Design review of a minibinder against a Paenibacillus YorD domain protein

The surface covered by the binder was made up of strands and loops near the target's N-terminus, loops from the middle of its chain, and part of a helix toward its C-terminus. The target was a bacteriophage SP-beta YorD domain-containing protein from Paenibacillus, possibly a single domain of it.

Target sequence: MKEAIKVNLDGFYIEPTLVADSVTGVFPITELPEKESASTDFSNTEKSNEPVTVGYMVAVEVPTGLYKPRWNFDLEEWVEGLTQQEIDALHQKQQEPASTTEMIGRQLVELKLQSMQQKNEIDSLKQQLANAQTSK

The starting design was a helical minibinder of 76 residues that faced the target with its second and third helices.

Starting sequence: SDEREARRFARRLMRAIKRVEKTGDPEAVERLILLFFQYRRKYRDLILENPVLFEEFRKLFRALIRAADRIERRAQ

This is the structural model for those sequences.
């Protein structure tokens, strides 16, 4: 069993699910319209039951370090779904004055956000060090 | 608050995962997976708006998958 992700039409991560290990790729999620009970219609009931794509199932592992994962359908990869301005706003919101208890909770969230960013830098430096040792 | 509840749930579930790994009970793992999805949906909007909770619930789900795989291997 492995993780697969339901995303919306814009590619944003909504929720995880389980799929068989053999499942790969991206699949549309379709639903039937709920407008079936239009009783004012005089026999113009034609294809109101046509399936509509409402999202996708992505059987590709989401990398660490993303604030809001978004599947880029053109690149076929997970990308950051927040702009830098939105990320900055998250940090500013955690710094607003609040009760002592709320301030401690916000400090912990801020530390975690910084830790997410720093983890990628540490991993990169470890890779560079390993490469330098191999090259020499 | 709902954030505090969600974090409390996440800590409880991680402890339960560790216990189930020790006992090796596959039915217990299945129940924890169902409970994870129940609470993941309960806090869906909060998790989507809070990157820290988002990562915590991702870690939980991966830990559940690893535990299920280990227990399945032991059962065979």
């Amino acid at each position: 069993m492995k993780e697969a992700i339901k995303v919306n039409l814009d590619g944003f991560y909504i929720e995880p699910t389980l799929v068989a290990d053999s499942v790969t790729g991206v699949f549309p999620i379709t639903e039937l319209p709920e407008k079936e009970s239009a009783s004012t219609d005089f026999s113009n009931t034609e294809k109101s039951n046509e399936p509509v794509t409402v999202g996708y199932m992505v059987a590709v592992e989401v990398p660490t370090g993303l604030y809001k994962p978004r599947w880029n359908f053109d690149l076929e990869e997970w990308v950051e779904g927040l702009t830098q301005q939105e990320i900055d706003a998250l940090h500013q919101k955690q710094q607003e004055p609040a009760s002592t208890t709320e301030m401690i909770g916000r400090q912990l969230v801020e530390l975690k956000l910084q830790s997410m960013q720093q983890k990628n830098e540490i991993d990169s430096l470890k890779q560079q060090l390993a490469n330098a040792q191999t090259s020499k | 608050s709902d954030e505090r509840e969600a974090r409390r749930f996440a800590r409880r579930l991680m402890r339960a995962i560790k216990r189930v790994e020790k006992t090796g009970d596959p039915e217990a793992v299945e129940r924890l997976i169902l409970l994870f999805f129940q609470y993941r949906r309960k806090y869906r909007d909060l998790i989507l708006e809070n990157p820290v909770l988002f990562e915590e619930f991702r870690k939980l789900f991966r830990a559940l998958i690893r535990a299920a795989d280990r227990i399945e291997r032991r059962a065979q």

All structures and binding effects described here were computed, and none was measured. Each candidate carried one mutation in the binder and was compared with the baseline, meaning the best design up to that point.

With I65D, the binder was predicted to bind much less tightly. The isoleucine, in helix 3, had rested against target E3 and L18, and the mutant could not be placed reliably on the target. Aspartate probably offered too little nonpolar surface to the leucine while bringing a negative charge near the glutamate.

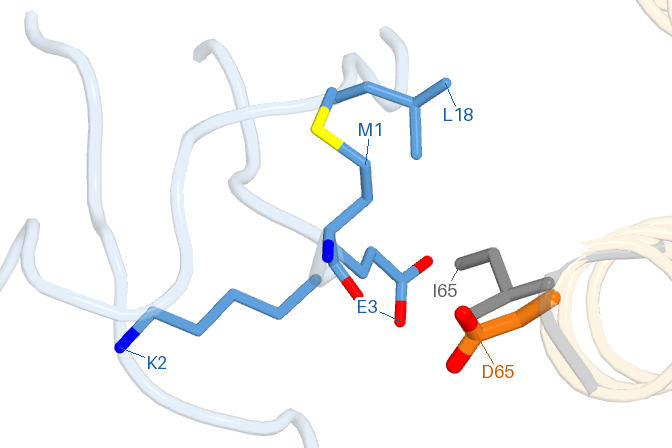
I65D overlaid on the baseline pose near target M1, K2, E3 and L18, with the old side chain gray, the new one orange and target residues blue. Throughout, dashed lines are the polar contacts of just the one model drawn; a bond that most other predictions lack is treated as absent in the text.

For F37L, the computed result was far weaker binding. This helix 2 phenylalanine had lain against target P16 and T17, and with leucine the binder's position became uncertain. Aromatic rings stack well on proline, so the site may have needed a broad, flat face that a smaller, branched side chain could not supply.

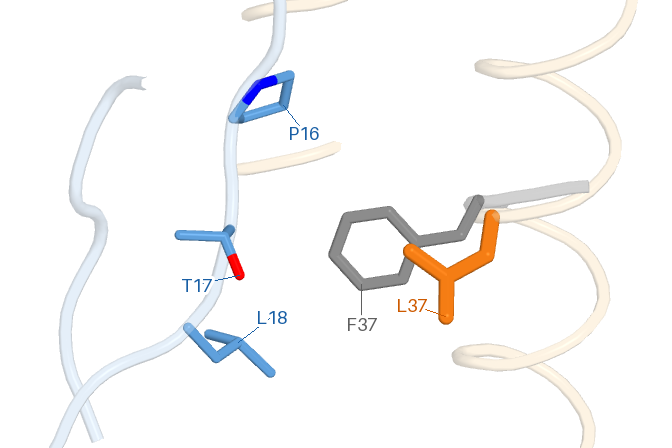
F37L overlaid on the baseline pose near target P16, T17 and L18.

F61E was expected to impair binding severely. The phenylalanine had reached from helix 3 across target E3, P16, T17 and L18, and no dependable binding mode emerged without it. Glutamate likely fitted poorly on a largely nonpolar patch bordered by an acidic residue.

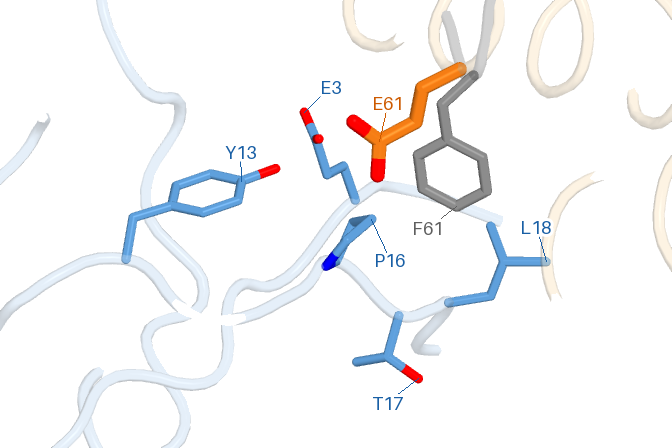
F61E overlaid on the baseline pose near target E3, Y13, P16, T17 and L18.

When F61L was introduced into the baseline, predicted binding was greatly weakened, and the complex was again poorly defined. Leucine added no charge, so repulsion could not be the whole explanation at this position. Together, the two substitutions suggested that the size and shape of the ring mattered for covering the patch around target P16.

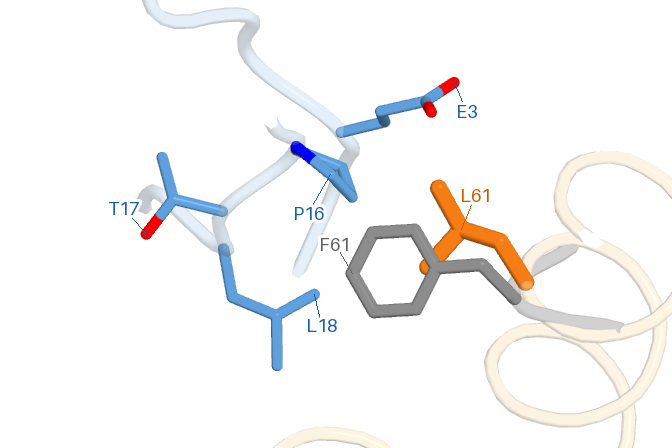
F61L overlaid on the baseline pose near target E3, P16, T17 and L18.

D69E appeared inconsequential for predicted binding. The aspartate, late in helix 3, had only grazed target M1, while the longer glutamate came near the like charge of target D21. Extending the acid found it no favorable partner, and the starting design remained the baseline.

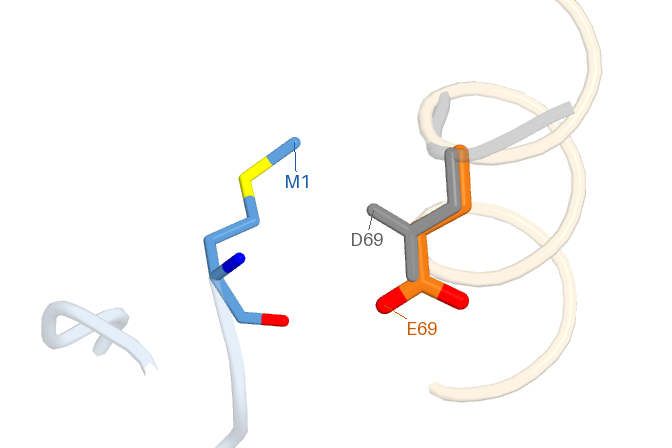
D69E near target M1.

With I65R, the modelled binder bound less tightly. The isoleucine's contacts with target E3 and L18 gave way to an arrangement too uncertain to interpret. Arginine could in principle have paired with the glutamate, but as both charges had now fared worse here, a compact nonpolar group seemed the better match.

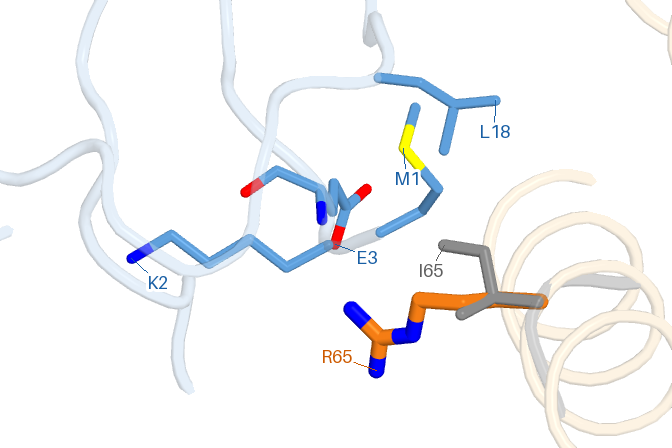
I65R overlaid on the baseline pose near target M1, K2, E3 and L18.

For K59Y, computed binding was about the same. The helix 3 lysine had sat near the like charge of target K112, whereas the tyrosine made no lasting contact. Elsewhere, binder I33 came against target L18. Neither change brought a clear benefit, suggesting that the repulsion had cost little, and the mutation was not kept.

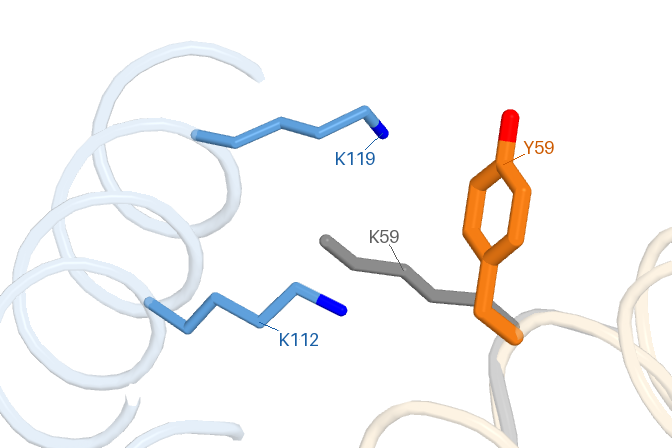
K59Y near target K112 and K119.

F54Q was expected to impair binding. The helix 3 phenylalanine had nestled against target Y13 and P69, and the glutamine version had no well-defined position on the target. A flexible polar amide was probably a poor substitute for a ring between a tyrosine and a proline.

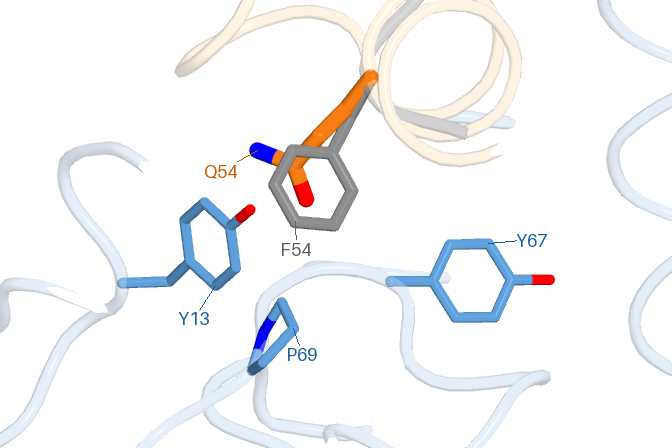
F54Q overlaid on the baseline pose near target Y13, Y67 and P69.

When E56Y was introduced, predicted binding was left essentially unchanged. The helix 3 glutamate had just brushed target K112, and the tyrosine found no consistent partner. An aromatic ring apparently added nothing at this edge of the interface, and the baseline stood.

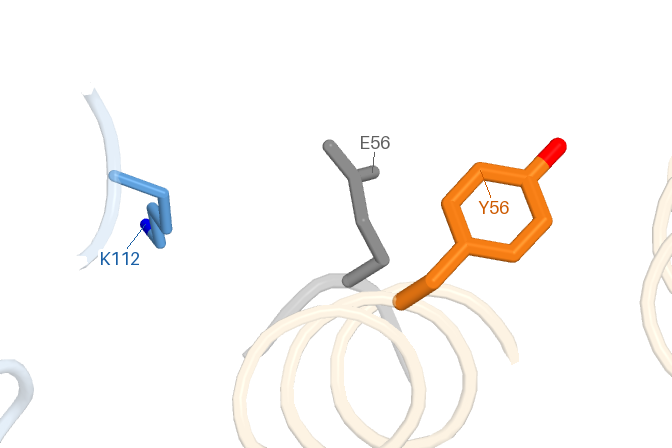
E56Y near target K112.

D69N appeared beneficial to predicted binding. Where aspartate had made only glancing contact with target M1, asparagine formed a hydrogen bond to its backbone, and binder A68 also settled against the methionine. An amide can donate a hydrogen bond, which a charged carboxylate cannot, and this may explain why asparagine helped where glutamate had not. The candidate became the baseline.

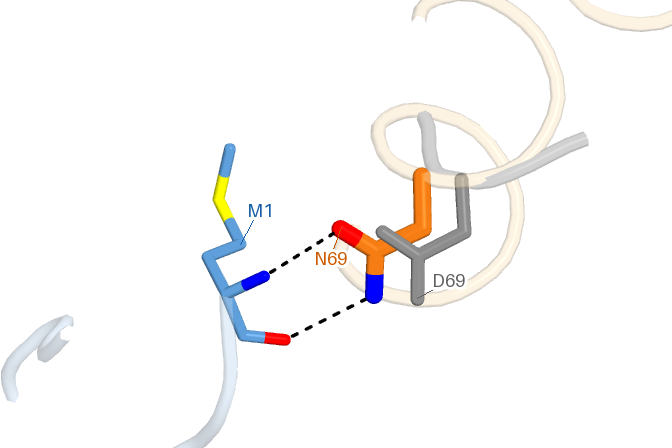
D69N near target M1.

With Y39E, the binder was predicted to bind more tightly. Neither tyrosine nor glutamate at this helix 2 position made sustained contact with the target. The neighboring binder R40 gained a contact with target E15, while binder A68 lost its contact with target M1. These shifts did not clearly explain the gain, which may have been indirect. Y39E was carried forward alongside D69N.

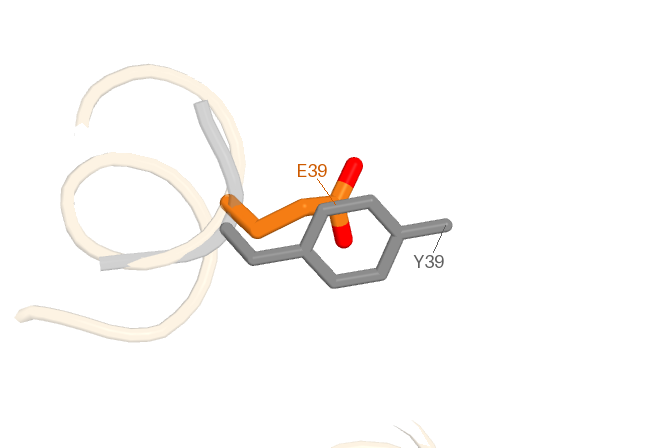
Y39E, with no target residue close enough to be drawn.

For E72A, computed binding was effectively unaltered. The position lay near the end of helix 3 and did not engage the target as either glutamate or alanine. Its charge seemed dispensable, but the baseline kept the glutamate.

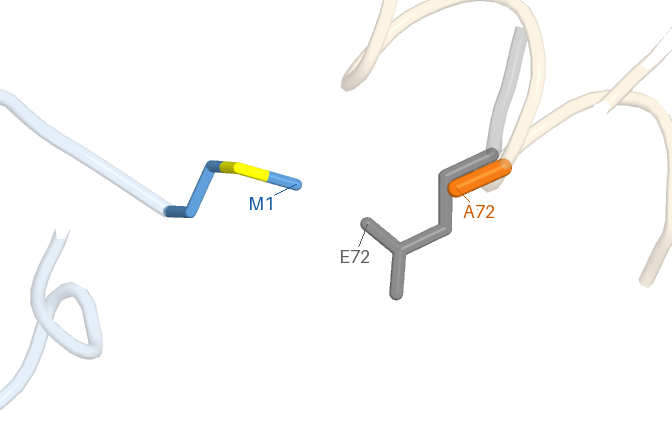
E72A near target M1.

R7K made no real difference to modelled binding and was not adopted. It exchanged one positive side chain for another in helix 1, and neither held a contact with the target.

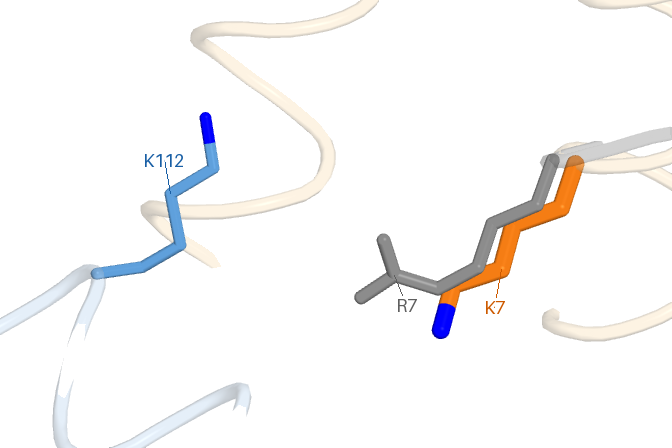
R7K near target K112.

When E55M was introduced, predicted binding was weakened. The helix 3 glutamate had lightly touched target T64, whereas the methionine lay against target M116. That pairing looked chemically reasonable, so the contacts did not account for the loss. An added hydrophobic contact was no guarantee of a better design, and the glutamate stayed.

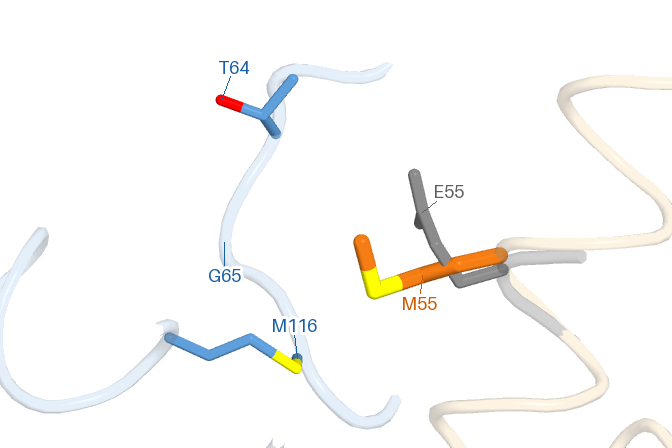
E55M near target T64, G65 and M116.

R40Y appeared beneficial to computed binding. In helix 2, tyrosine did what arginine had done, donating a hydrogen bond to the backbone of target I14 and lying against target E15 and P16. Since the partners were the same, any advantage probably came from the quality of the fit: a rigid ring could cover the proline while its hydroxyl served the backbone. R40Y joined D69N and Y39E in the baseline.

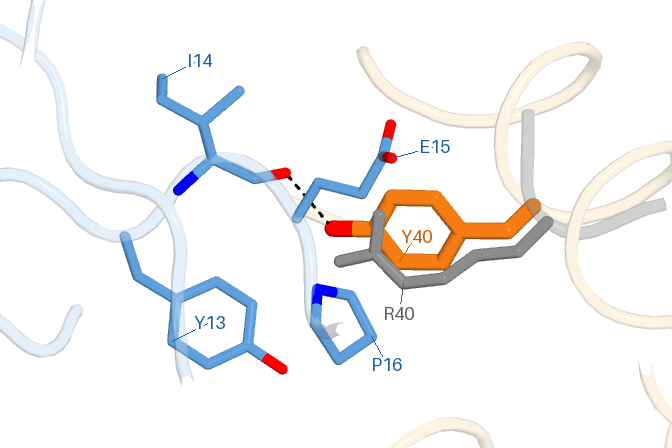
R40Y near target Y13, I14, E15 and P16.

With I65V, the binder was predicted to bind about as tightly. In this baseline the isoleucine touched target K2, E3 and L18, and the shorter valine kept K2 and L18 but lost E3. Binder F37 picked up a contact with target E15, and binder N69 came to rest against target M1. Valine's tolerance supported the idea that a branched nonpolar side chain suited the position, though isoleucine was retained.

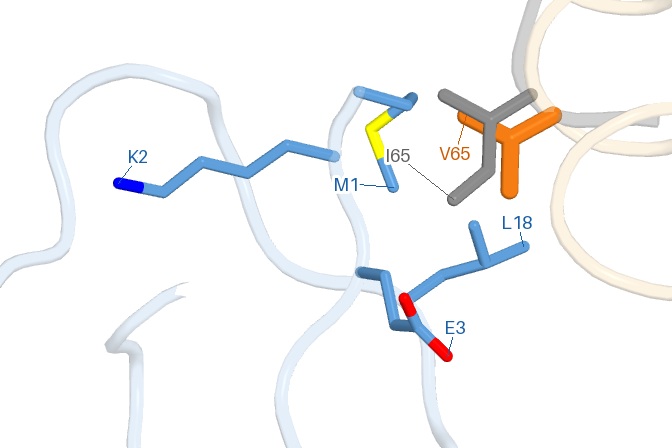
I65V near target M1, K2, E3 and L18.

For Q38K, computed binding was much the same. Neither glutamine nor lysine at this helix 2 position had a regular partner on the target, so the added charge apparently had little to act on. The baseline was unchanged.

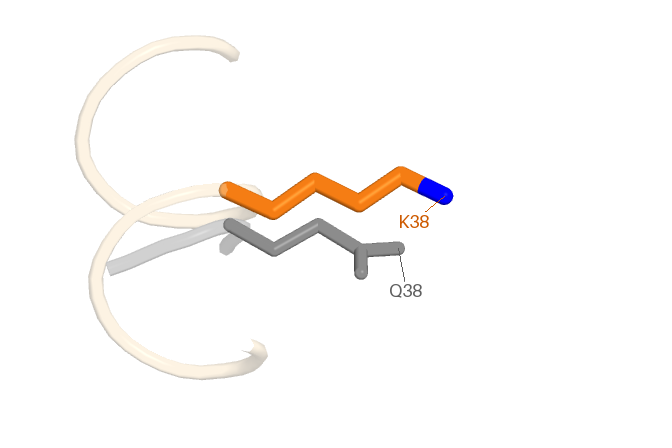
Q38K, with no target residue close enough to be drawn.

The best design overall carried Y39E, R40Y and D69N. Its predicted binding was far better than that of the starting design, and its interface was modelled with confidence.

Final sequence: SDEREARRFARRLMRAIKRVEKTGDPEAVERLILLFFQEYRKYRDLILENPVLFEEFRKLFRALIRAANRIERRAQ

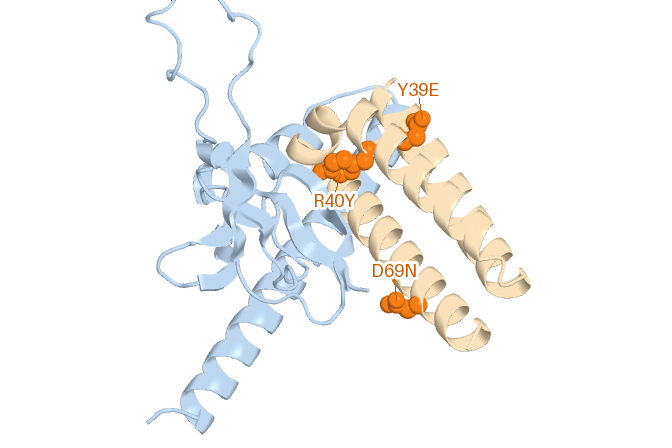
The final complex, with the target pale blue, the binder pale orange and the side chains that differ from the start shown as orange spheres.

Above all, the predictions favored aromatic coverage of the target strand around P16. Binder F37 and F61 carried that patch, and leucine could replace neither. Binder F54 did similar work against target Y13 and P69, where glutamine fell short. Beside target L18, binder position 65 was best served by a branched nonpolar residue, either isoleucine or valine. The preferred polar groups were those that could bond to the target backbone, namely binder Y40 at target I14 and binder N69 at target M1. Glutamate was also favored over tyrosine at binder position 39, for reasons that remained unclear.

Other contacts in the final model were never tested by mutation. Binder I33, F36 and L48 lay against target L18, P16 and Y13, respectively. Binder R41 and R44 formed salt bridges with target E15, and binder R58 and R62 hydrogen-bonded to the backbone of target V62. Binder P51 and V52 provided nonpolar cover for the target helix around L113.

The predictions argued against giving up the rings at binder positions 37, 54 and 61, placing either charge at 65, or putting methionine at 55. The substitutions tried at binder positions 7, 38, 56, 59 and 72 offered no clear gain. What they favored was a close-fitting aromatic and branched nonpolar core, with backbone hydrogen bonds around it.